# Designing a minibinder against an actinomycete prevent-host-death protein

The surface our binder covers on this prevent-host-death protein from Actinomycetes is built from strands, a helix and neighbouring loops, with hydrophobic side chains lying among many acidic ones. The binder is a helical chain of 77 residues. Every structure and binding effect here is a model prediction, and none is an experimental finding.

Target sequence: MSAVHFESYTEARAHLKDLLNAAERGQVATVRRDSVTTAVVSVERLRHFLASLIPSRAEVVPESGGWSVFIPGLPVAADGASFDEAITEMIDALREYAEDWQDHLLDAPNHRDNWGLVQLISLSDDDQLRDWLVGAAK

Starting binder sequence: MFTKKQQRAAEMFVWYIFREYGVTISLEEAEELFEIARKKLGMSEEELMYNMFFDERVEEVVREMAEEIKREREAER

Predicted complex (target, then binder):
Amino acid sequence: MSAVHFESYTEARAHLKDLLNAAERGQVATVRRDSVTTAVVSVERLRHFLASLIPSRAEVVPESGGWSVFIPGLPVAADGASFDEAITEMIDALREYAEDWQDHLLDAPNHRDNWGLVQLISLSDDDQLRDWLVGAAK
Amino acid sequence: MFTKKQQRAAEMFVWYIFREYGVTISLEEAEELFEIARKKLGMSEEELMYNMFFDERVEEVVREMAEEIKREREAER
Repeated sequence: MSAVHFESYTEARAHLKDLLNAAERGQVATVRRDSVTTAVVSVERLRHFLASLIPSRAEVVPESGGWSVFIPGLPVAADGASFDEAITEMIDALREYAEDWQDHLLDAPNHRDNWGLVQLISLSDDDQLRDWLVGAAK
Repeated sequence: MFTKKQQRAAEMFVWYIFREYGVTISLEEAEELFEIARKKLGMSEEELMYNMFFDERVEEVVREMAEEIKREREAER
């Protein structure tokens, strides 16, 4: 089965239902607008794919009076009085980073390559992020 | 006035200094040192927080801070 593709914004708009149905079935639908081609994909399939490619590598360390969480290579850290609180604070830190990334870091050389991580964070609910973090903490 | 982002920046500074230099500082010390480093580098809070692991100028300034802390603590023994 070939991918669903539309050569213009106007064509895609007229066929939006076909575009969304293709994505729902697990296909990648594409729309060309000017020199850029964009894709419409299932959120659940994209999130699952990103999670499989990007392990959190979170380091969870007990310390006096609590727990600390850090992800090597990313500018995020958190702590909490309990393991669960530390993970909750890390989820908040990840969401802050993703928001700042989308707002003004996406083209910065040191942050540009974090697109996949930012999408994983943005497409995940708190339980999914917790599972992602804890799976690496083992 | 302390925001949640400012608290996280101090936490990152504590981790950065400990991991790279084996020096433990309090969150209060980290807040002070973070501001000193930020002003010396001419960076906003967010710029320093998000770039401290990537920017060589940050690394140089923080290394000097960590080495000074070590010398002061050894001199107090």

On the target, the strands carry Glu59, Glu63, Phe70 and Val76 through Asp79, the helix runs through Glu89, Glu96 and Asp100, and the loops supply Pro75, His104, Asn110 and His111. Substitutions are always in the binder, and each design is compared with its parent, the best design up to that point. The starting binder cannot be placed reliably on the target.

## M12L/F54Y

The binder is first modified through M12L/F54Y, and its predicted affinity rises. A defined complex appears, with Leu12 of binder helix 1 against the target's Pro75 and Ala77, and Tyr54 of helix 3 against target Asn110. Leucine is less flexible than methionine and may settle more readily on this nonpolar patch, though either substitution could be responsible. This design becomes the parent.

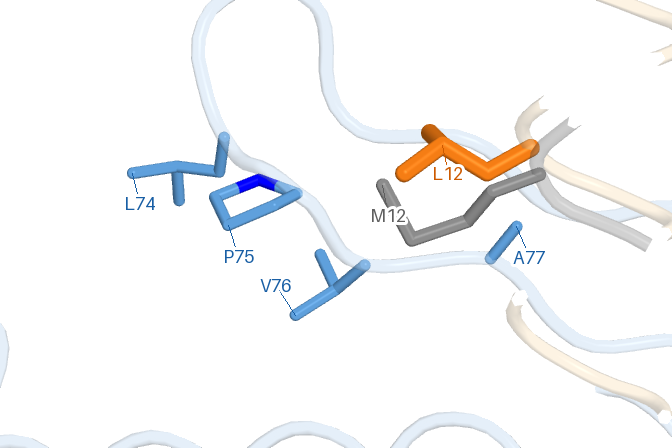
M12L beside target Leu74, Pro75, Val76 and Ala77, with the old side chain gray, the new one orange and the target's residues blue. In every panel, a dashed line is a polar contact in that particular model; the text goes by what most predictions agree on, which may be fewer bonds.

## L12D/M49S

Predicted affinity after L12D/M49S stands far below the parent's, and the binder has no reliable placement. Aspartate would put a charge on the target's Pro75 and Ala77, where leucine makes a hydrophobic contact. Binder Met49 only grazes Pro75, so I suspect position 12 more.

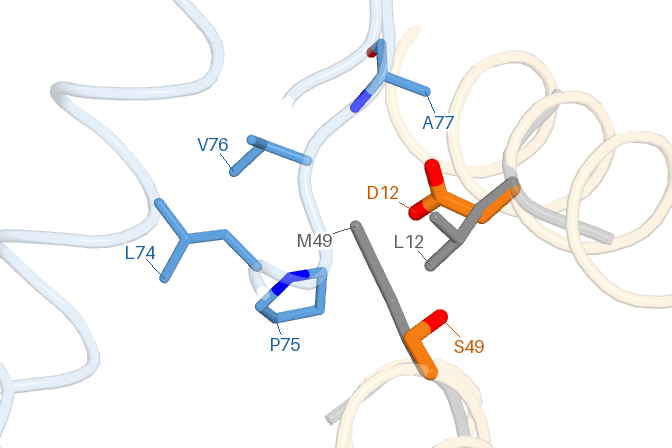
L12D/M49S laid onto the parent's pose, near target Leu74, Pro75, Val76 and Ala77.

## K4E/E46D

For K4E/E46D, the predicted call is sharply reduced binding. The parent's Lys4 forms a salt bridge with target Glu89, which glutamate would turn into a repulsion. Binder Glu46 hydrogen bonds to target His104 while lying close to the like-charged Asp100; aspartate keeps that charge with less reach. The complex is no longer well defined.

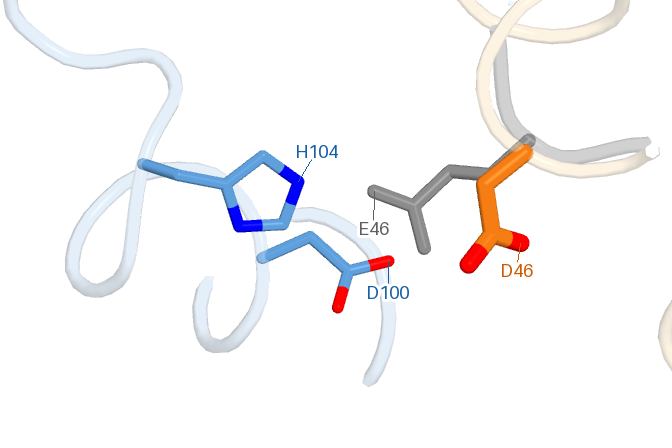
E46D laid onto the parent's pose, with target Asp100 and His104.

## K5N/Q7Y

The modelled effect of K5N/Q7Y on target engagement is a large loss, with no dependable pose. Binder Lys5 lies along the target's Glu96 and forms salt bridges with both Glu96 and Asp100, which a short, neutral asparagine cannot do. Tyrosine also replaces the binder glutamine that hydrogen bonds to target Asp79.

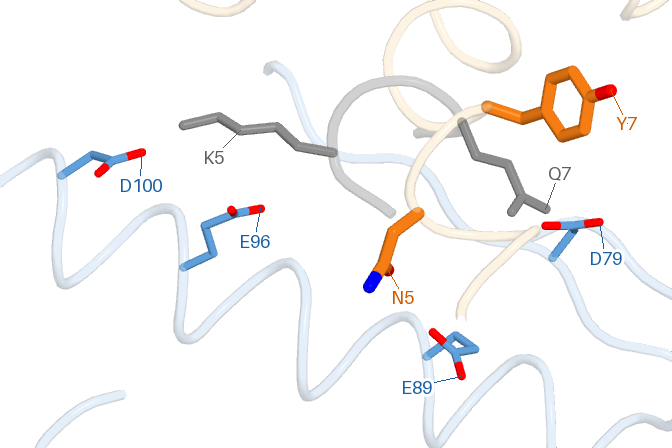
K5N/Q7Y laid onto the parent's pose, with target Asp79, Glu89, Glu96 and Asp100.

## Q7R/Y50N

If we introduce Q7R/Y50N, we expect much looser binding. The parent's Tyr50 nestles among the target's Pro75, Tyr97, Asp100, Leu105 and His111, hydrogen bonds to Asp100, and makes backbone hydrogen bonds with Asn110 and His111. Asparagine is too small to fill that space, which probably explains why the pose becomes uncertain, although binder Gln7, the partner of target Asp79, is replaced too.

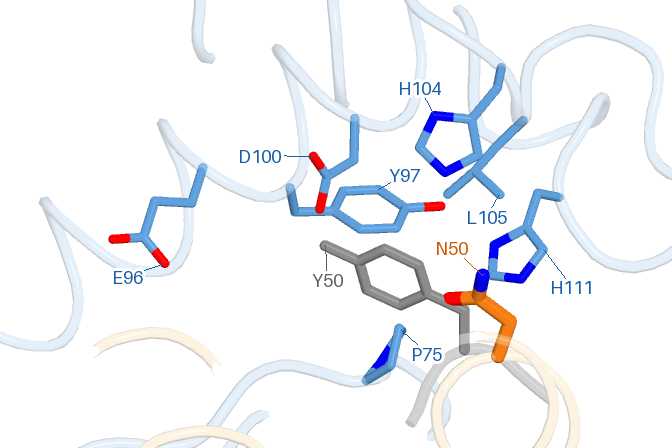
Y50N among target Pro75, Tyr97, Asp100, Leu105 and His111.

## E46N/F53M

With E46N/F53M, the binder's computed affinity falls. Asparagine removes the charge near target Asp100, but may not reach target His104 as glutamate does. Binder Phe53 only brushes the target's Leu74 and Pro75, and without a trustworthy pose I cannot say which substitution costs more.

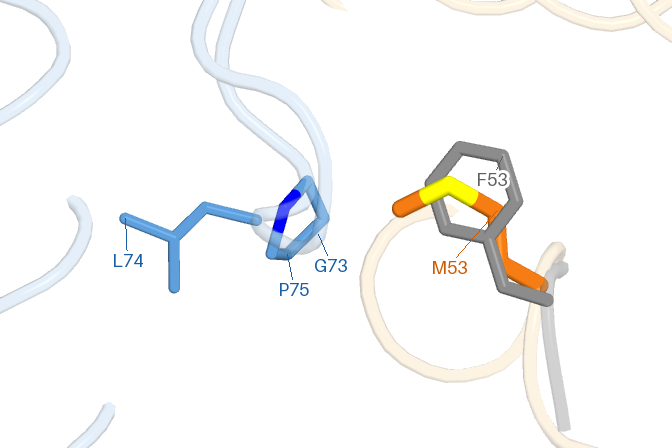
F53M near target Gly73, Leu74 and Pro75.

## L12Y/N51Y

Affinity after L12Y/N51Y is predicted to lie far below the parent's, with the binder's position unresolved. A tyrosine ring may be too bulky where binder Leu12 meets the target's Pro75 and Ala77. The second tyrosine takes away the amide with which binder Asn51 hydrogen bonds to target Asn110.

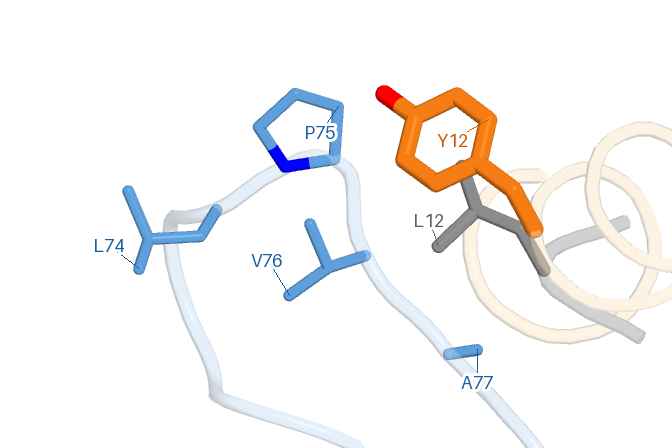
L12Y beside target Leu74, Pro75, Val76 and Ala77.

## E11V/E46F

The prediction for E11V/E46F is that it reduces binding. Both binder glutamates sit near like charges, Glu11 against target Asp79 and Glu46 near target Asp100, so removing them might seem helpful. Yet no convincing complex forms. Neither new side chain can hydrogen bond, and phenylalanine gives up the bond to target His104, which may outweigh any relief.

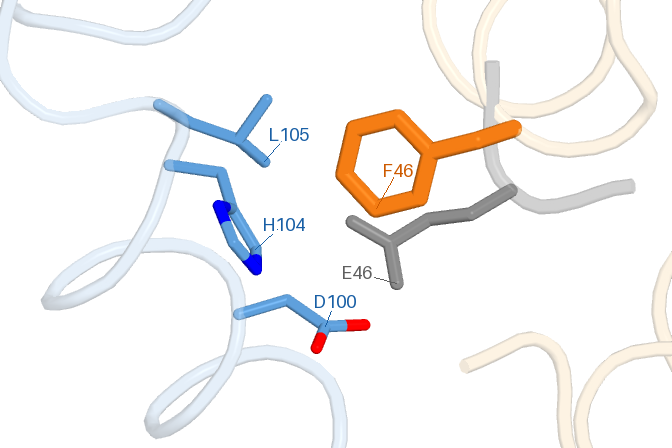
E46F near target Asp100, His104 and Leu105.

## E11S/W15Q

Modelled target engagement with E11S/W15Q is greatly improved over the parent. Binder Ser11 fits against the target's Ala77 and Ala78 and hydrogen bonds to Asp79, replacing a likely repulsion with an attraction. Binder Gln15 keeps the tryptophan's contact with target Phe70 but not the one with Pro72.

Helix 1 also changes partners elsewhere. The binder's Leu12 and Arg19 now touch target Phe70, and Arg19 forms a salt bridge with target Glu59. Binder Gln7 loses its bond to target Asp79, and binder Arg8 its bridge to target Glu89. The two smaller side chains may together let the helix sit better on the strands. Both are carried forward in the new parent.

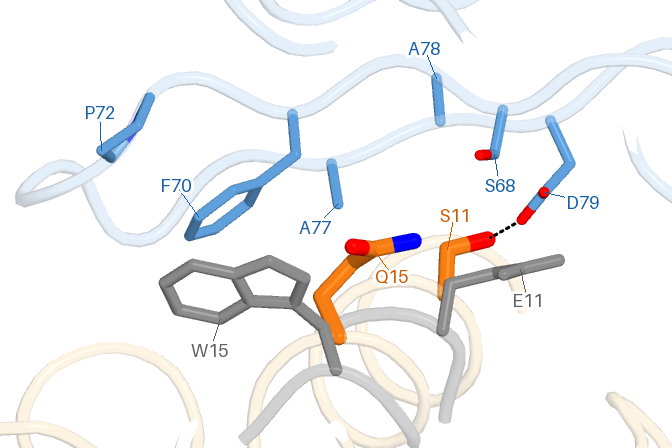
E11S/W15Q with target Phe70, Pro72, Ala77, Ala78 and Asp79.

## E46A/Y54L

If we make E46A/Y54L, the model gives much weaker binding and cannot settle on a pose. Alanine cannot keep binder Glu46's hydrogen bond to target His104, and leucine removes the ring that rests against target Asn110. Both changes strip polar groups from helix 3 where it meets the target's loops.

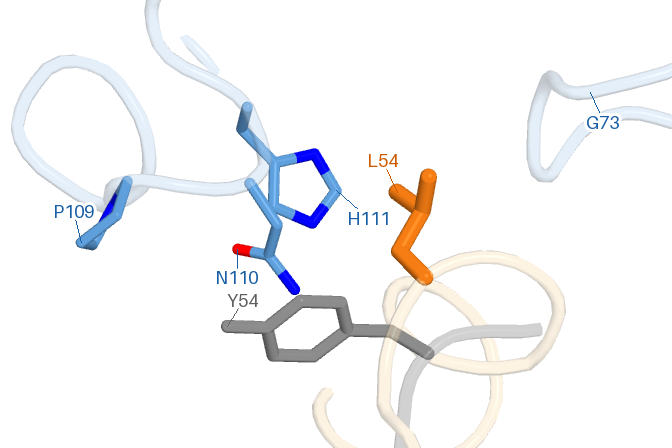
Y54L near target Gly73, Pro109, Asn110 and His111.

## K4L/Y50R

Modifying the binder through K4L/Y50R makes its predicted affinity fall steeply, leaving no credible placement. Leucine forfeits the salt bridge to target Glu89. Arginine could in principle pair with target Asp100, but is probably a poor stand-in for the ring of binder Tyr50 among the target's Pro75, Tyr97 and Leu105.

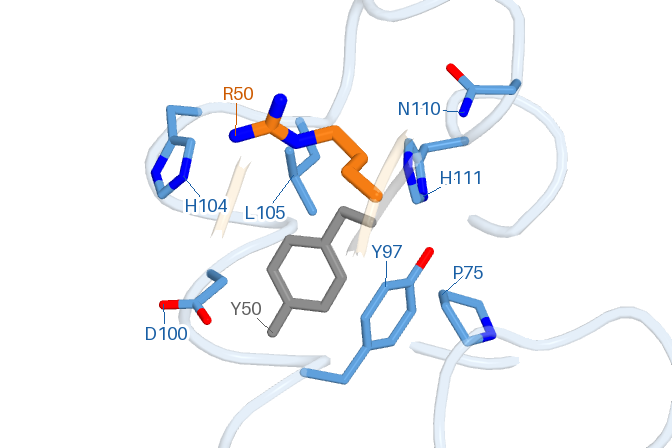
Y50R laid onto the parent's pose, with target Pro75, Tyr97, Asp100, Leu105 and His111.

## Q15I/E46N

Computed affinity after Q15I/E46N stands far below the parent's, and the binder adopts a different pose. Ile15 makes no lasting contact where glutamine lay against target Phe70. Binder Asn46 loses the bond to target His104 and just skims Asp100. Every replacement of binder Glu46 so far accompanies a loss, which suggests that its reach to His104 matters, though it is never changed alone.

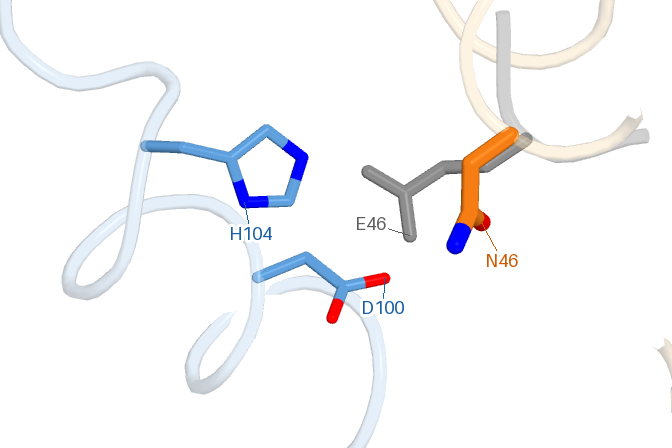
E46N with target Asp100 and His104.

## E20R/T24R

Looking at E20R/T24R, the predicted call is enhanced binding. Binder Thr24, in the loop after helix 1, has no stable partner, whereas Arg24 reaches target Glu63 and forms a salt bridge. Binder position 20 makes no persistent contact either way, but its charge reversal may suit this acidic surface.

In helix 3, binder Asn51 switches its hydrogen bond from target Asn110 to His111, and binder Tyr54 gains one to the backbone of target Gly73. Binder Tyr50 gives up its backbone bond with Asn110 and its packing against His111. This design is the new parent.

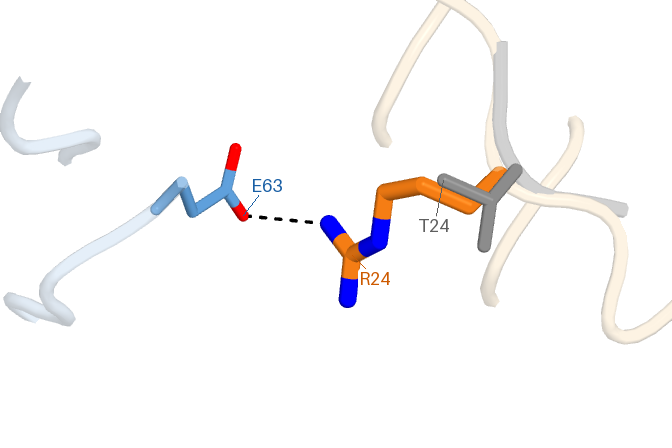
T24R with target Glu63.

## F53Y/E76A

The predicted effect of F53Y/E76A is reduced target engagement. In this parent, binder Phe53 lies against target Phe70; tyrosine meets target Pro75 instead. Binder Leu12 loses the target's Phe70 and Val76, although binder Gln15 gains a hydrogen bond to target Glu63. Binder position 76 has no regular target contact before or after, so I suspect the added hydroxyl disturbs the hydrophobic cluster.

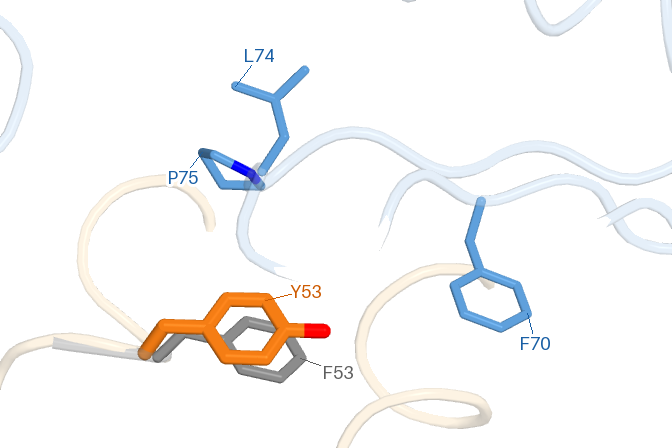
F53Y near target Phe70, Leu74 and Pro75.

## S11V/L27N

If we introduce S11V/L27N, we expect far looser binding. Binder Ser11 and Leu27 both contact target Asp79, and neither replacement holds on to the target. Valine lacks the hydroxyl and may crowd the target's Ala77 and Ala78. The pose shifts: binder Lys4 loses target Glu89, binder Lys5 swaps Asp100 for Glu89, and binder Arg8 moves from target Asp92 to Asp79.

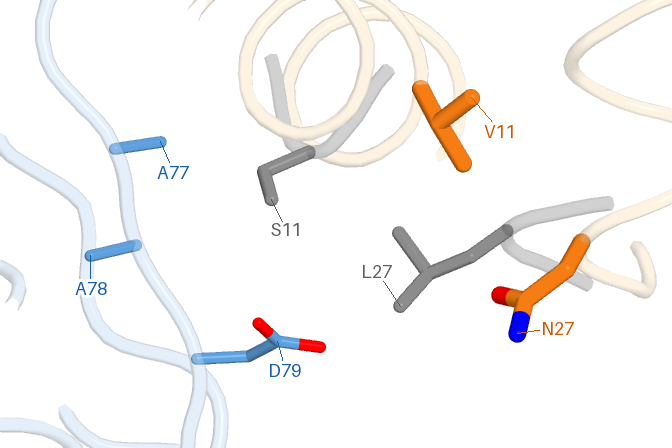
S11V/L27N with target Ala77, Ala78 and Asp79.

## L12F/R19F

Through L12F/R19F, the binder's predicted affinity drops sharply. Binder Phe12 keeps the target's Phe70, Pro75 and Ala77 but loses Val76. Binder Phe19 touches target Phe70 and Pro72, but cannot form arginine's salt bridge with Glu59. A few contacts appear elsewhere, while the binder's Leu27, Asn51 and Tyr54 lose their links to target Asp79, His111 and Gly73, respectively. The added aromatic surface apparently does not repay these losses.

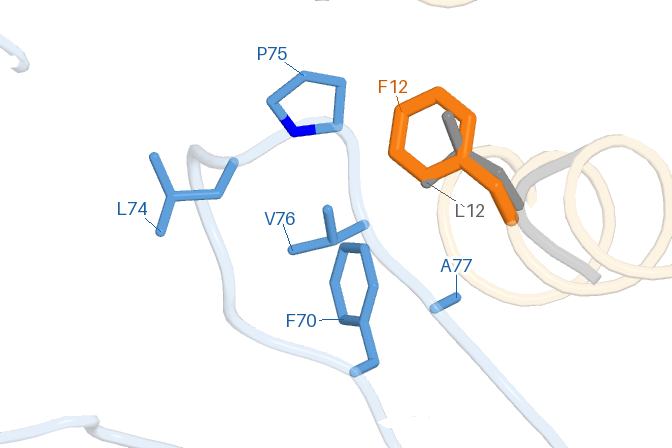
L12F with target Phe70, Pro75, Val76 and Ala77.

## The resulting binder

The best design overall is the one made with E20R/T24R, which carries M12L/F54Y and E11S/W15Q as well. It is predicted to bind far better than the starting binder, with a confidently modelled interface.

Final binder sequence: MFTKKQQRAASLFVQYIFRRYGVRISLEEAEELFEIARKKLGMSEEELMYNMFYDERVEEVVREMAEEIKREREAER

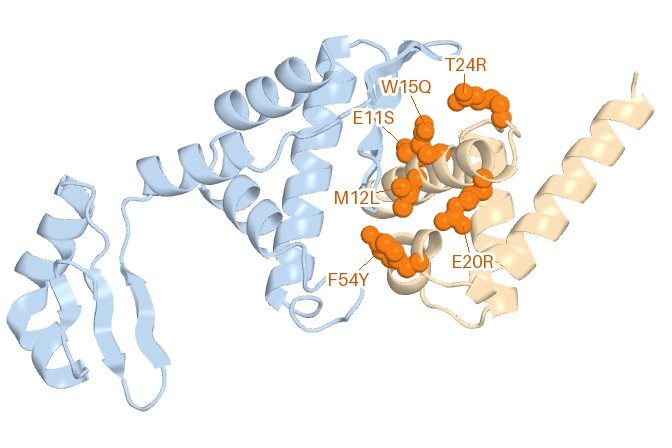
The whole final complex, with the target pale blue, the binder pale orange and the side chains that differ from the start as orange spheres.

## What this target wants from a binder

Since all substitutions come in pairs, preferences at single positions are inferences. The predictions favor a closely fitted hydrophobic centre, with binder Leu12 on the target's Phe70, Pro75, Val76 and Ala77, and the binder's Gln15 and Phe53 also against Phe70. Beside it, binder position 11 suits a small hydrogen bond donor for target Asp79, which binder Leu27 also touches.

Around this centre they favor long, positive side chains. The binder's Lys4, Lys5, Arg8, Arg19 and Arg24 pair with the target's Glu89, Asp100, Glu96, Glu59 and Glu63, respectively. In helix 3 they favor tyrosine at binder position 50, among the target's Pro75, Tyr97, Asp100 and Leu105, and polar groups that reach the loops: binder Glu46 to target His104, Asn51 to His111, and Tyr54 to Gly73.

At binder positions, the predictions argue against charge or aromatic bulk at 12, valine at 11, a hydroxyl on the ring at 53, replacing the ring at 50, and removing the positive charges at 4, 5 or 19. They also caution against replacing Glu46 merely because it lies near a like charge.